# Mutating a nanobody against a Clostridium FeoA-like protein

The target was the ferrous iron transporter FeoA-like domain-containing protein from Clostridium.

Target sequence: MTIYNMKVGQTGTVRDIIGDPRLAKRLKALGCVKGTQVKIKLVAPLGDPILISFRGFDLAIRKNDAKNIYLNV

Starting nanobody, numbered sequentially along its chain: QVQLVESGGGLVQVGGSLRLSCVVSGSDVDLLWLGWYRQAPGKRREMVADIFNSGSTRYAGSVKGRFTISRDNAKKTSYLQMNNVKPEDTGVYYCRLIWFGSYWGQGTQVTVSS

In silico complex, binder last:
């Protein structure tokens, strides 16, 4: 299940980040790696961007990047 | 590194108008979620308006119909048009970017004189 397909309030653990190695590198630098628990905090109008949190940090993810982040729910 | 710089604050008469600007600088910055917040003396910082990368907007109820947020992606700039200002609008106005974390400007003072 990708972040894009999730609802506000849902949590999951990162399984895979596909497609954009720059996105994976940035998330890894912030401590968001395979096994990290992530929560969906807000979905903006039209589904873009999506606000997620992990380890006390909030970040906004564009819709197309959210389609490439897979979670175990 | 990402920097946000507000400008356009100052003294404005009740019922008047003022336009605030926020310029975002930094390499590879993605302007996914831009906002304006304000803080009156002795009060908590409160949301005023948001504009998302989609162009969608939202407003605090106290400013709806009077304030308009907009953006110019080419100039990496967010604007807050403040119309029909009231004494309650007095405060320090901060722009905010949410991207990989929250980024805040230094604030610009808006003072509404009666």
């Amino acid at each position: 299940m990708t972040i894009y397909n999730m609802k506000v309030g849902q949590t999951g653990t990162v399984r895979d980040i596909i497609g954009d190695p720059r996105l994976a590198k940035r998330l890894k630098a912030l401590g968001c790696v395979k096994g990290t628990q992530v929560k969906i905090k807000l979905v903006a109008p039209l589904g873009d961007p999506i606000l997620i949190s992990f380890r006390g940090f909030d970040l906004a993810i564009r819709k197309n990047d959210a389609k490439n982040i897979y979670l175990n729910v | 590194q990402v920097q946000l710089v507000e400008s356009g604050g100052g003294l404005v008469q009740v019922g008047g108008s003022l336009r605030l600007s926020c310029v975002v600088s930094g390499s590879d910055v993605d302007l996914l979620w831009l906002g304006w917040y304000r803080q009156a003396p002795g009060k908590r910082r409160e949301m005023v308006a948001d504009i998302f990368n989609s162009g969608s907007t939202r407003y605090a109820g106290s400013v709806k119909g009077r304030f308009t947020i907009s953006r110019d992606n080419a100039k990496k700039t967010s604007y807050l048009q403040m119309n029909n200002v009231k004494p309650e609008d007095t405060g320090v106005y901060y722009c905010r970017l949410i991207w990989f974390g929250s980024y805040w400007g230094q604030g610009t003072q808006v003072t509404v004189s009666s």

Every outcome here came from a computed assessment of a predicted structure, and nothing was measured.

## Step 1: S54Y

S54Y, in CDR2, was predicted to be harmful. The serine had only grazed target loop residues P45, L46 and D48. The tyrosine variant could not be placed reliably, perhaps because the ring was too bulky so near the loop.

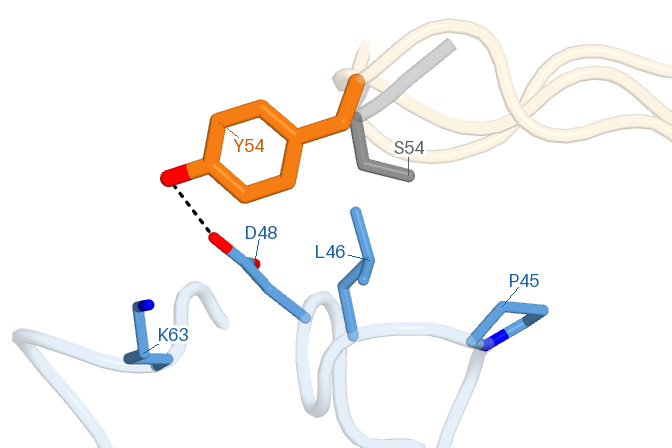
S54Y beside target P45, L46 and D48, with the old side chain gray, the new one orange and target residues blue. These views use one predicted model apiece and draw its polar contacts as dashes; the description keeps to bonds found in a majority of the models.

## Step 2: D28F, L32Y, S56Y

Together, D28F, L32Y and S56Y came out far behind the incumbent in the prediction. In CDR1, D28 had formed a salt bridge with target R22, and L32 had nestled against target P49, A60, I61 and R62. In CDR2, S56 had rested on target P45. No dependable pose remained, and this step alone could not apportion the blame.

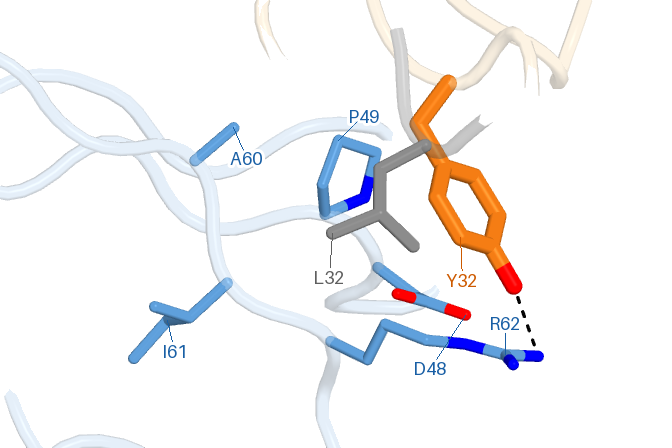
L32Y with target D48, P49, A60, I61 and R62.

## Step 3: S56L

Predicted affinity decreased with S56L. Serine had lain against target P45, whereas the leucine variant's placement was uncertain. Leucine can pair well with a proline ring, so its size or shape may have been the obstacle.

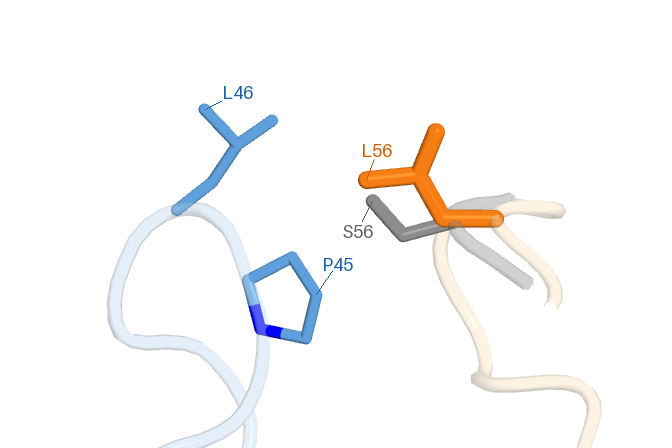
S56L near target P45 and L46.

## Step 4: L32Y

On its own, L32Y was predicted to be very harmful. Leucine's fit among target P49, A60, I61 and R62 gave way to an unresolved pose, suggesting too little room for an aromatic ring. This mutation could have sufficed to sink step 2.

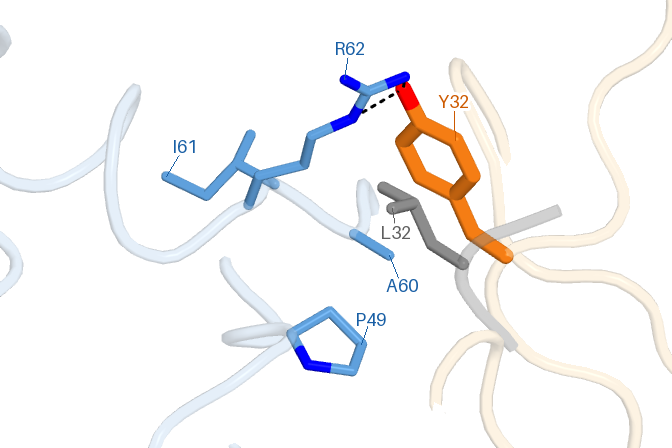
L32Y among target P49, A60, I61 and R62.

## Step 5: W33L

W33L, in CDR1, sharply decreased predicted affinity. Tryptophan had covered the target's strand residues L42 and L51, and no clear pose emerged without it. Leucine, although also hydrophobic, probably lacked the breadth to span that patch.

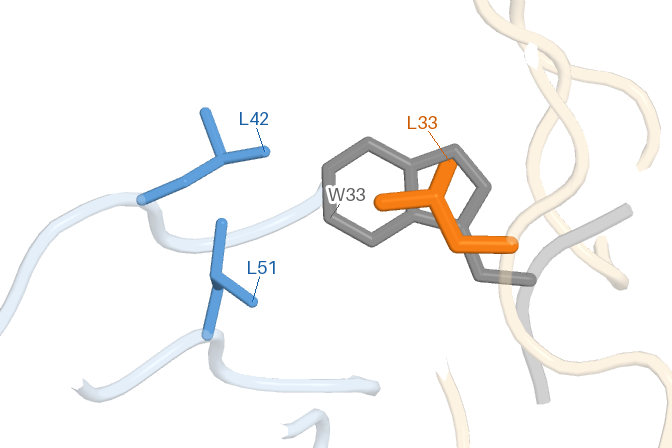
W33L facing target L42 and L51.

## Step 6: D30G, L32Y, F100G

The prediction put D30G, L32Y and F100G far behind. The glycines removed binder D30's salt bridge to target R62 and the CDR3 ring that had lain against target L23, R26, L30 and L59. The pose was unreliable, but because L32Y was so damaging alone, the cost of either glycine stayed unknown.

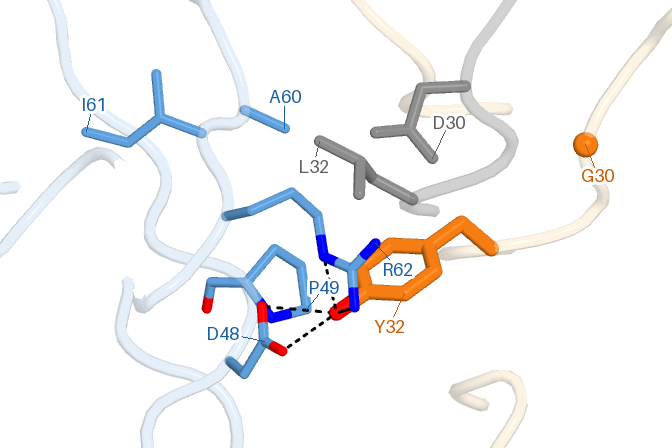
L32Y and D30G near target P49, A60, I61 and R62.

## Step 7: D30F

D30F came out behind the incumbent in the prediction. Phenylalanine could not replace the aspartate's charge pairing with target R62, a plausible reason why the variant found no convincing pose.

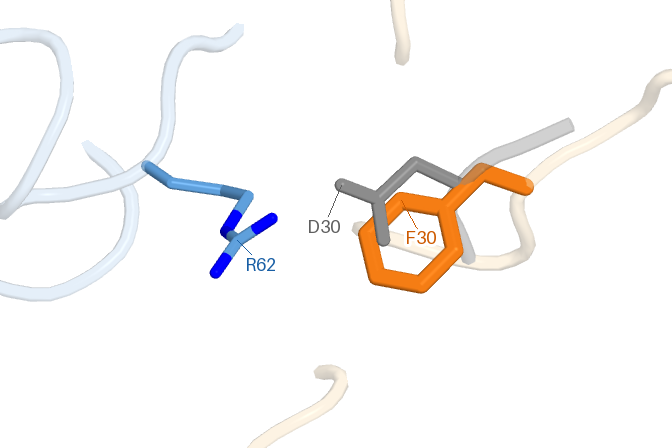
D30F beside target R62.

## Step 8: D30N

With D30N, predicted affinity decreased steeply. Asparagine kept roughly the shape of aspartate without its charge, and the pose again became doubtful, pointing to the salt bridge with target R62. The contacts did not explain why it fared worse than phenylalanine. The starting design remained the incumbent.

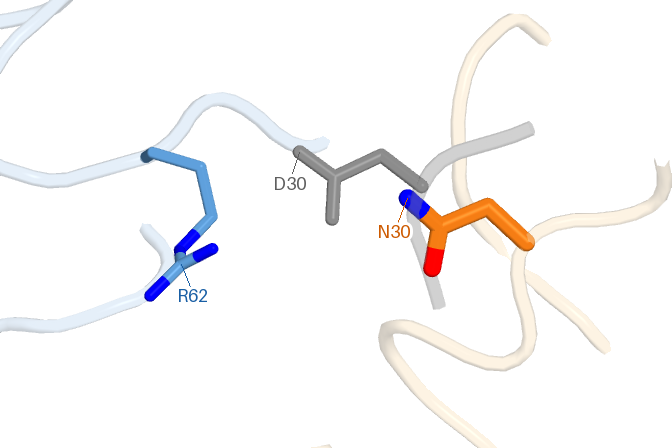
D30N beside target R62.

## Step 9: L32A, S56T, S102T

The combination of L32A, S56T and S102T was predicted to be helpful, and all three were carried forward. Of the leucine's target partners, alanine retained only R62. Binder T56 stayed against target P45, while T102 in CDR3 brushed target D58, where serine had made no lasting contact.

Nearby, binder D30 settled against target R62, and binder N53 against target D48 and R62, although binder G101 lost its backbone hydrogen bond to target D58. The smaller alanine may have let its neighbours approach, but no mutation was tested alone.

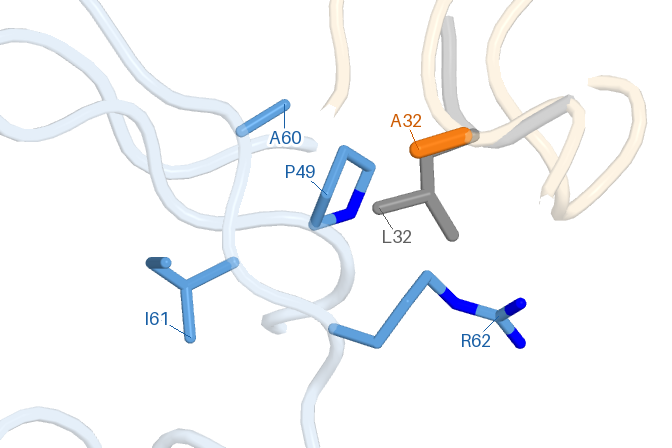
L32A with target P49, A60, I61 and R62.

## Step 10: D30N, F52P, G101S

D30N, F52P and G101S fell far behind the new incumbent in the prediction. Binder D30 had paired with target R62, F52 had covered target L42, A44, P45 and P49, and G101 had skimmed target D58 and L59. The variant had no trustworthy pose. Losing the aromatic ring may have hurt, but D30N was already a predicted liability.

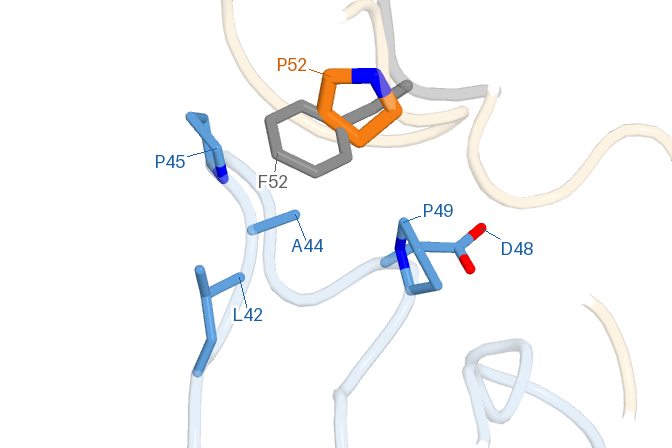
F52P, with the variant laid onto the earlier design's pose, near target L42, A44, P45 and P49.

## Step 11: W33L

Repeated on this incumbent, W33L was again predicted to be harmful, though less severely. Tryptophan had reached target L42, L51 and A60, while leucine met only L51. That smaller footprint supported the inference that this patch suited a broad side chain.

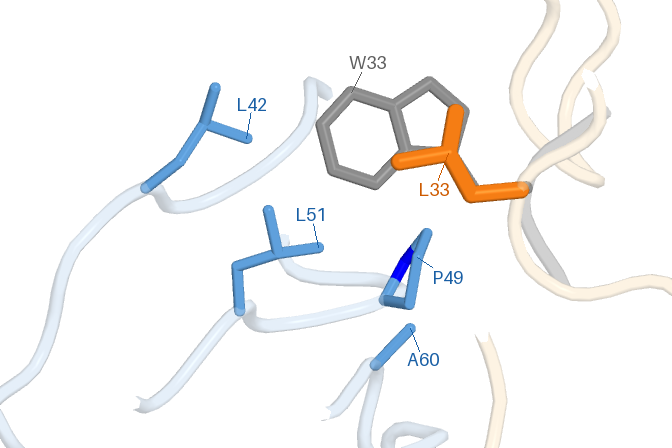
W33L with target L42, P49, L51 and A60.

## Step 12: F52Y, T56K, T102I

A large decrease in predicted affinity followed F52Y, T56K and T102I. Binder F52 and T56 had shared the nonpolar surface around target P45, while T102 had hardly met target D58. A hydroxyl or a positive charge may have suited that surface poorly, but with an uncertain pose and simultaneous mutations, the cause stayed open.

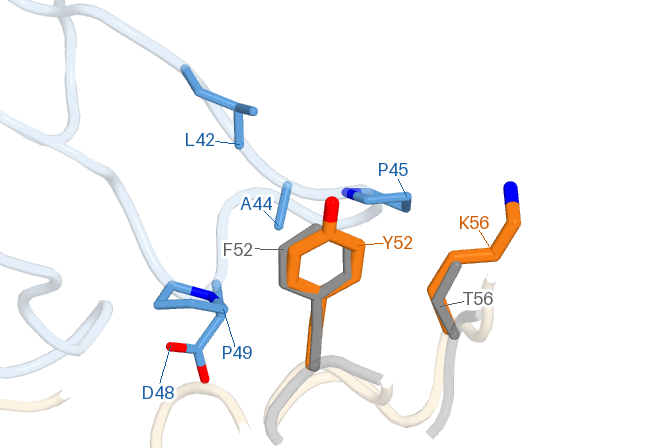
F52Y and T56K near target L42, A44, P45 and P49.

## Step 13: R58W

R58W, in CDR2, came out behind in the prediction. Arginine had lightly touched target L42. Tryptophan leaned on target P45 instead, and binder F52 lost its contact with target L42. The new contact apparently did not repay the disturbance to existing packing.

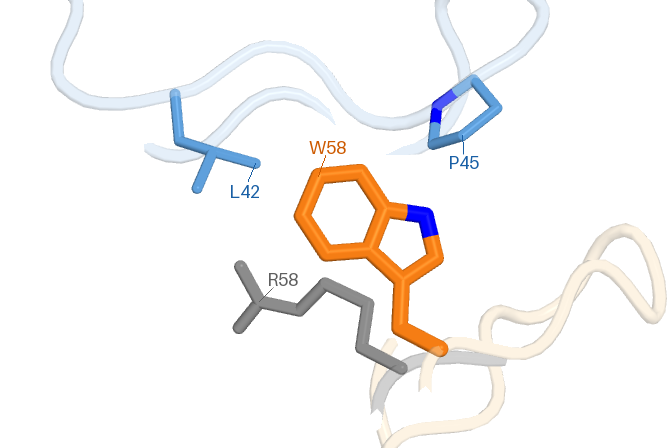
R58W near target L42 and P45.

## Step 14: A32F, N53Q, G101Y

A32F, N53Q and G101Y were jointly predicted to be very harmful. Binder A32 and N53 had both adjoined target R62, N53 had hydrogen-bonded to target D48, and G101 had just reached target D58 and L59. Every replacement was larger and no reliable pose survived, which suggested crowding without locating it.

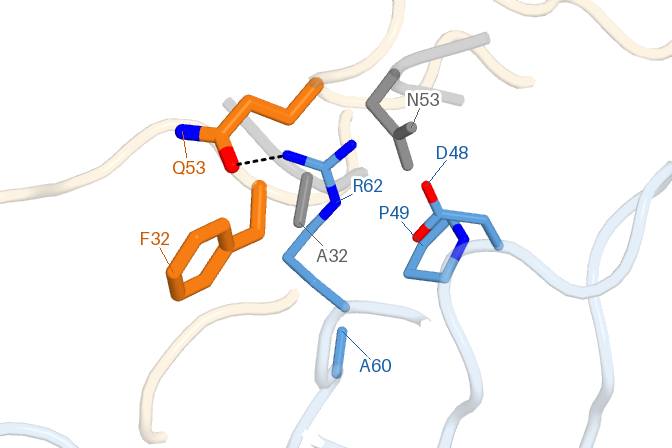
N53Q and A32F near target D48, P49, A60 and R62.

## Step 15: S54D

Predicted affinity increased greatly with S54D, and this variant became the incumbent. Where serine had merely grazed target P45 and L46, aspartate hydrogen-bonded to the backbone of target L46, G47 and D48. It also fitted against L46 and D48, and its own backbone hydrogen-bonded to that of D48.

Binder N53 switched its hydrogen bond from target D48 to R62, and binder T56 gained contact with target L46. A short carboxylate can accept hydrogen bonds from successive backbone NH groups, which probably explained how an acid could suit a loop that already carried one.

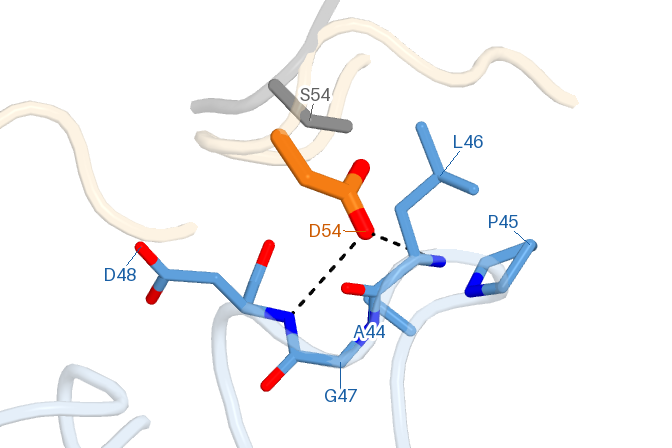
S54D beside target P45, L46, G47 and D48.

## Step 16: T56L, I98Q, F100I

T56L, I98Q and F100I came out far behind in the prediction and were not kept. Binder T56 had contacted target P45 and L46, I98 had rested on target L59 and A60, and F100 had sat among target L23, R26, L27, L30, L59 and I61. The variant could not be positioned with confidence. Added polarity and a lost ring may have spoiled CDR3's hydrophobic fit, although leucine at 56 had also fared poorly in step 3.

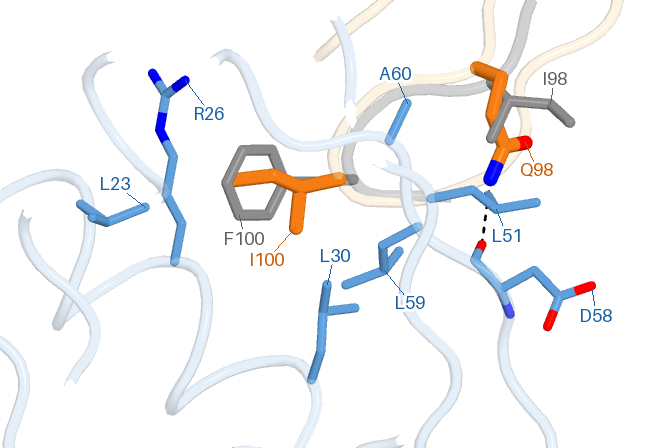
F100I and I98Q near target L23, R26, L30, L59 and A60.

## The final design and what the predictions favored

The best design came from step 15. It carried L32A, S54D, S56T and S102T, and came out far ahead of the start in the prediction, with a confidently modelled interface.

Final sequence: QVQLVESGGGLVQVGGSLRLSCVVSGSDVDLAWLGWYRQAPGKRREMVADIFNDGTTRYAGSVKGRFTISRDNAKKTSYLQMNNVKPEDTGVYYCRLIWFGTYWGQGTQVTVSS

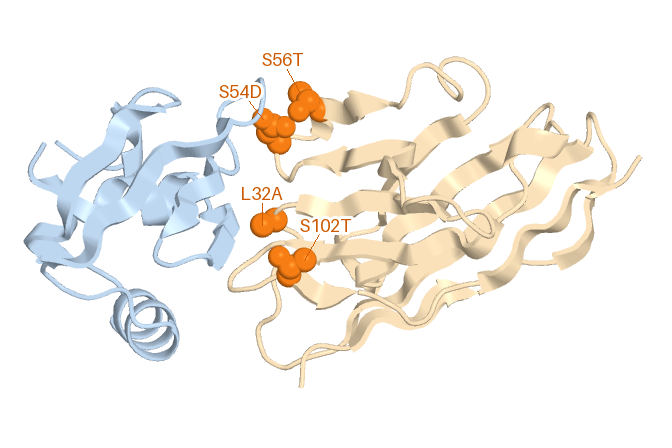
The whole final complex, with the target pale blue, the binder pale orange and side chains that differ from the start as orange spheres.

The predictions favored two acidic anchors on the binder: D54 against the backbone of the target's L46–D48 loop, and D30 paired with target R62, which binder N53 also hydrogen-bonded. Compact residues accompanied them, with A32 finally resting on target P49 and T56 on target P45 and L46.

Hydrophobic side chains carried much of the rest. Binder W33 lay on target L51 and was preferred to leucine, while F52 covered target L42, A44, P45 and P49. In CDR3, I98 met target L59 and A60, W99 lay against target R26 and made a backbone hydrogen bond to target A60, and F100 bridged the target's helix and strand. Support for F52 and these CDR3 residues came mainly from contacts, since none was mutated alone.

The predictions argued against neutralizing binder D30, shrinking W33, or adding bulk with tyrosine at 32 or 54, leucine at 56 or tryptophan at 58. Overall, they favored broad nonpolar side chains over the target's hydrophobic patches and short acidic ones beside its loop backbone and R62.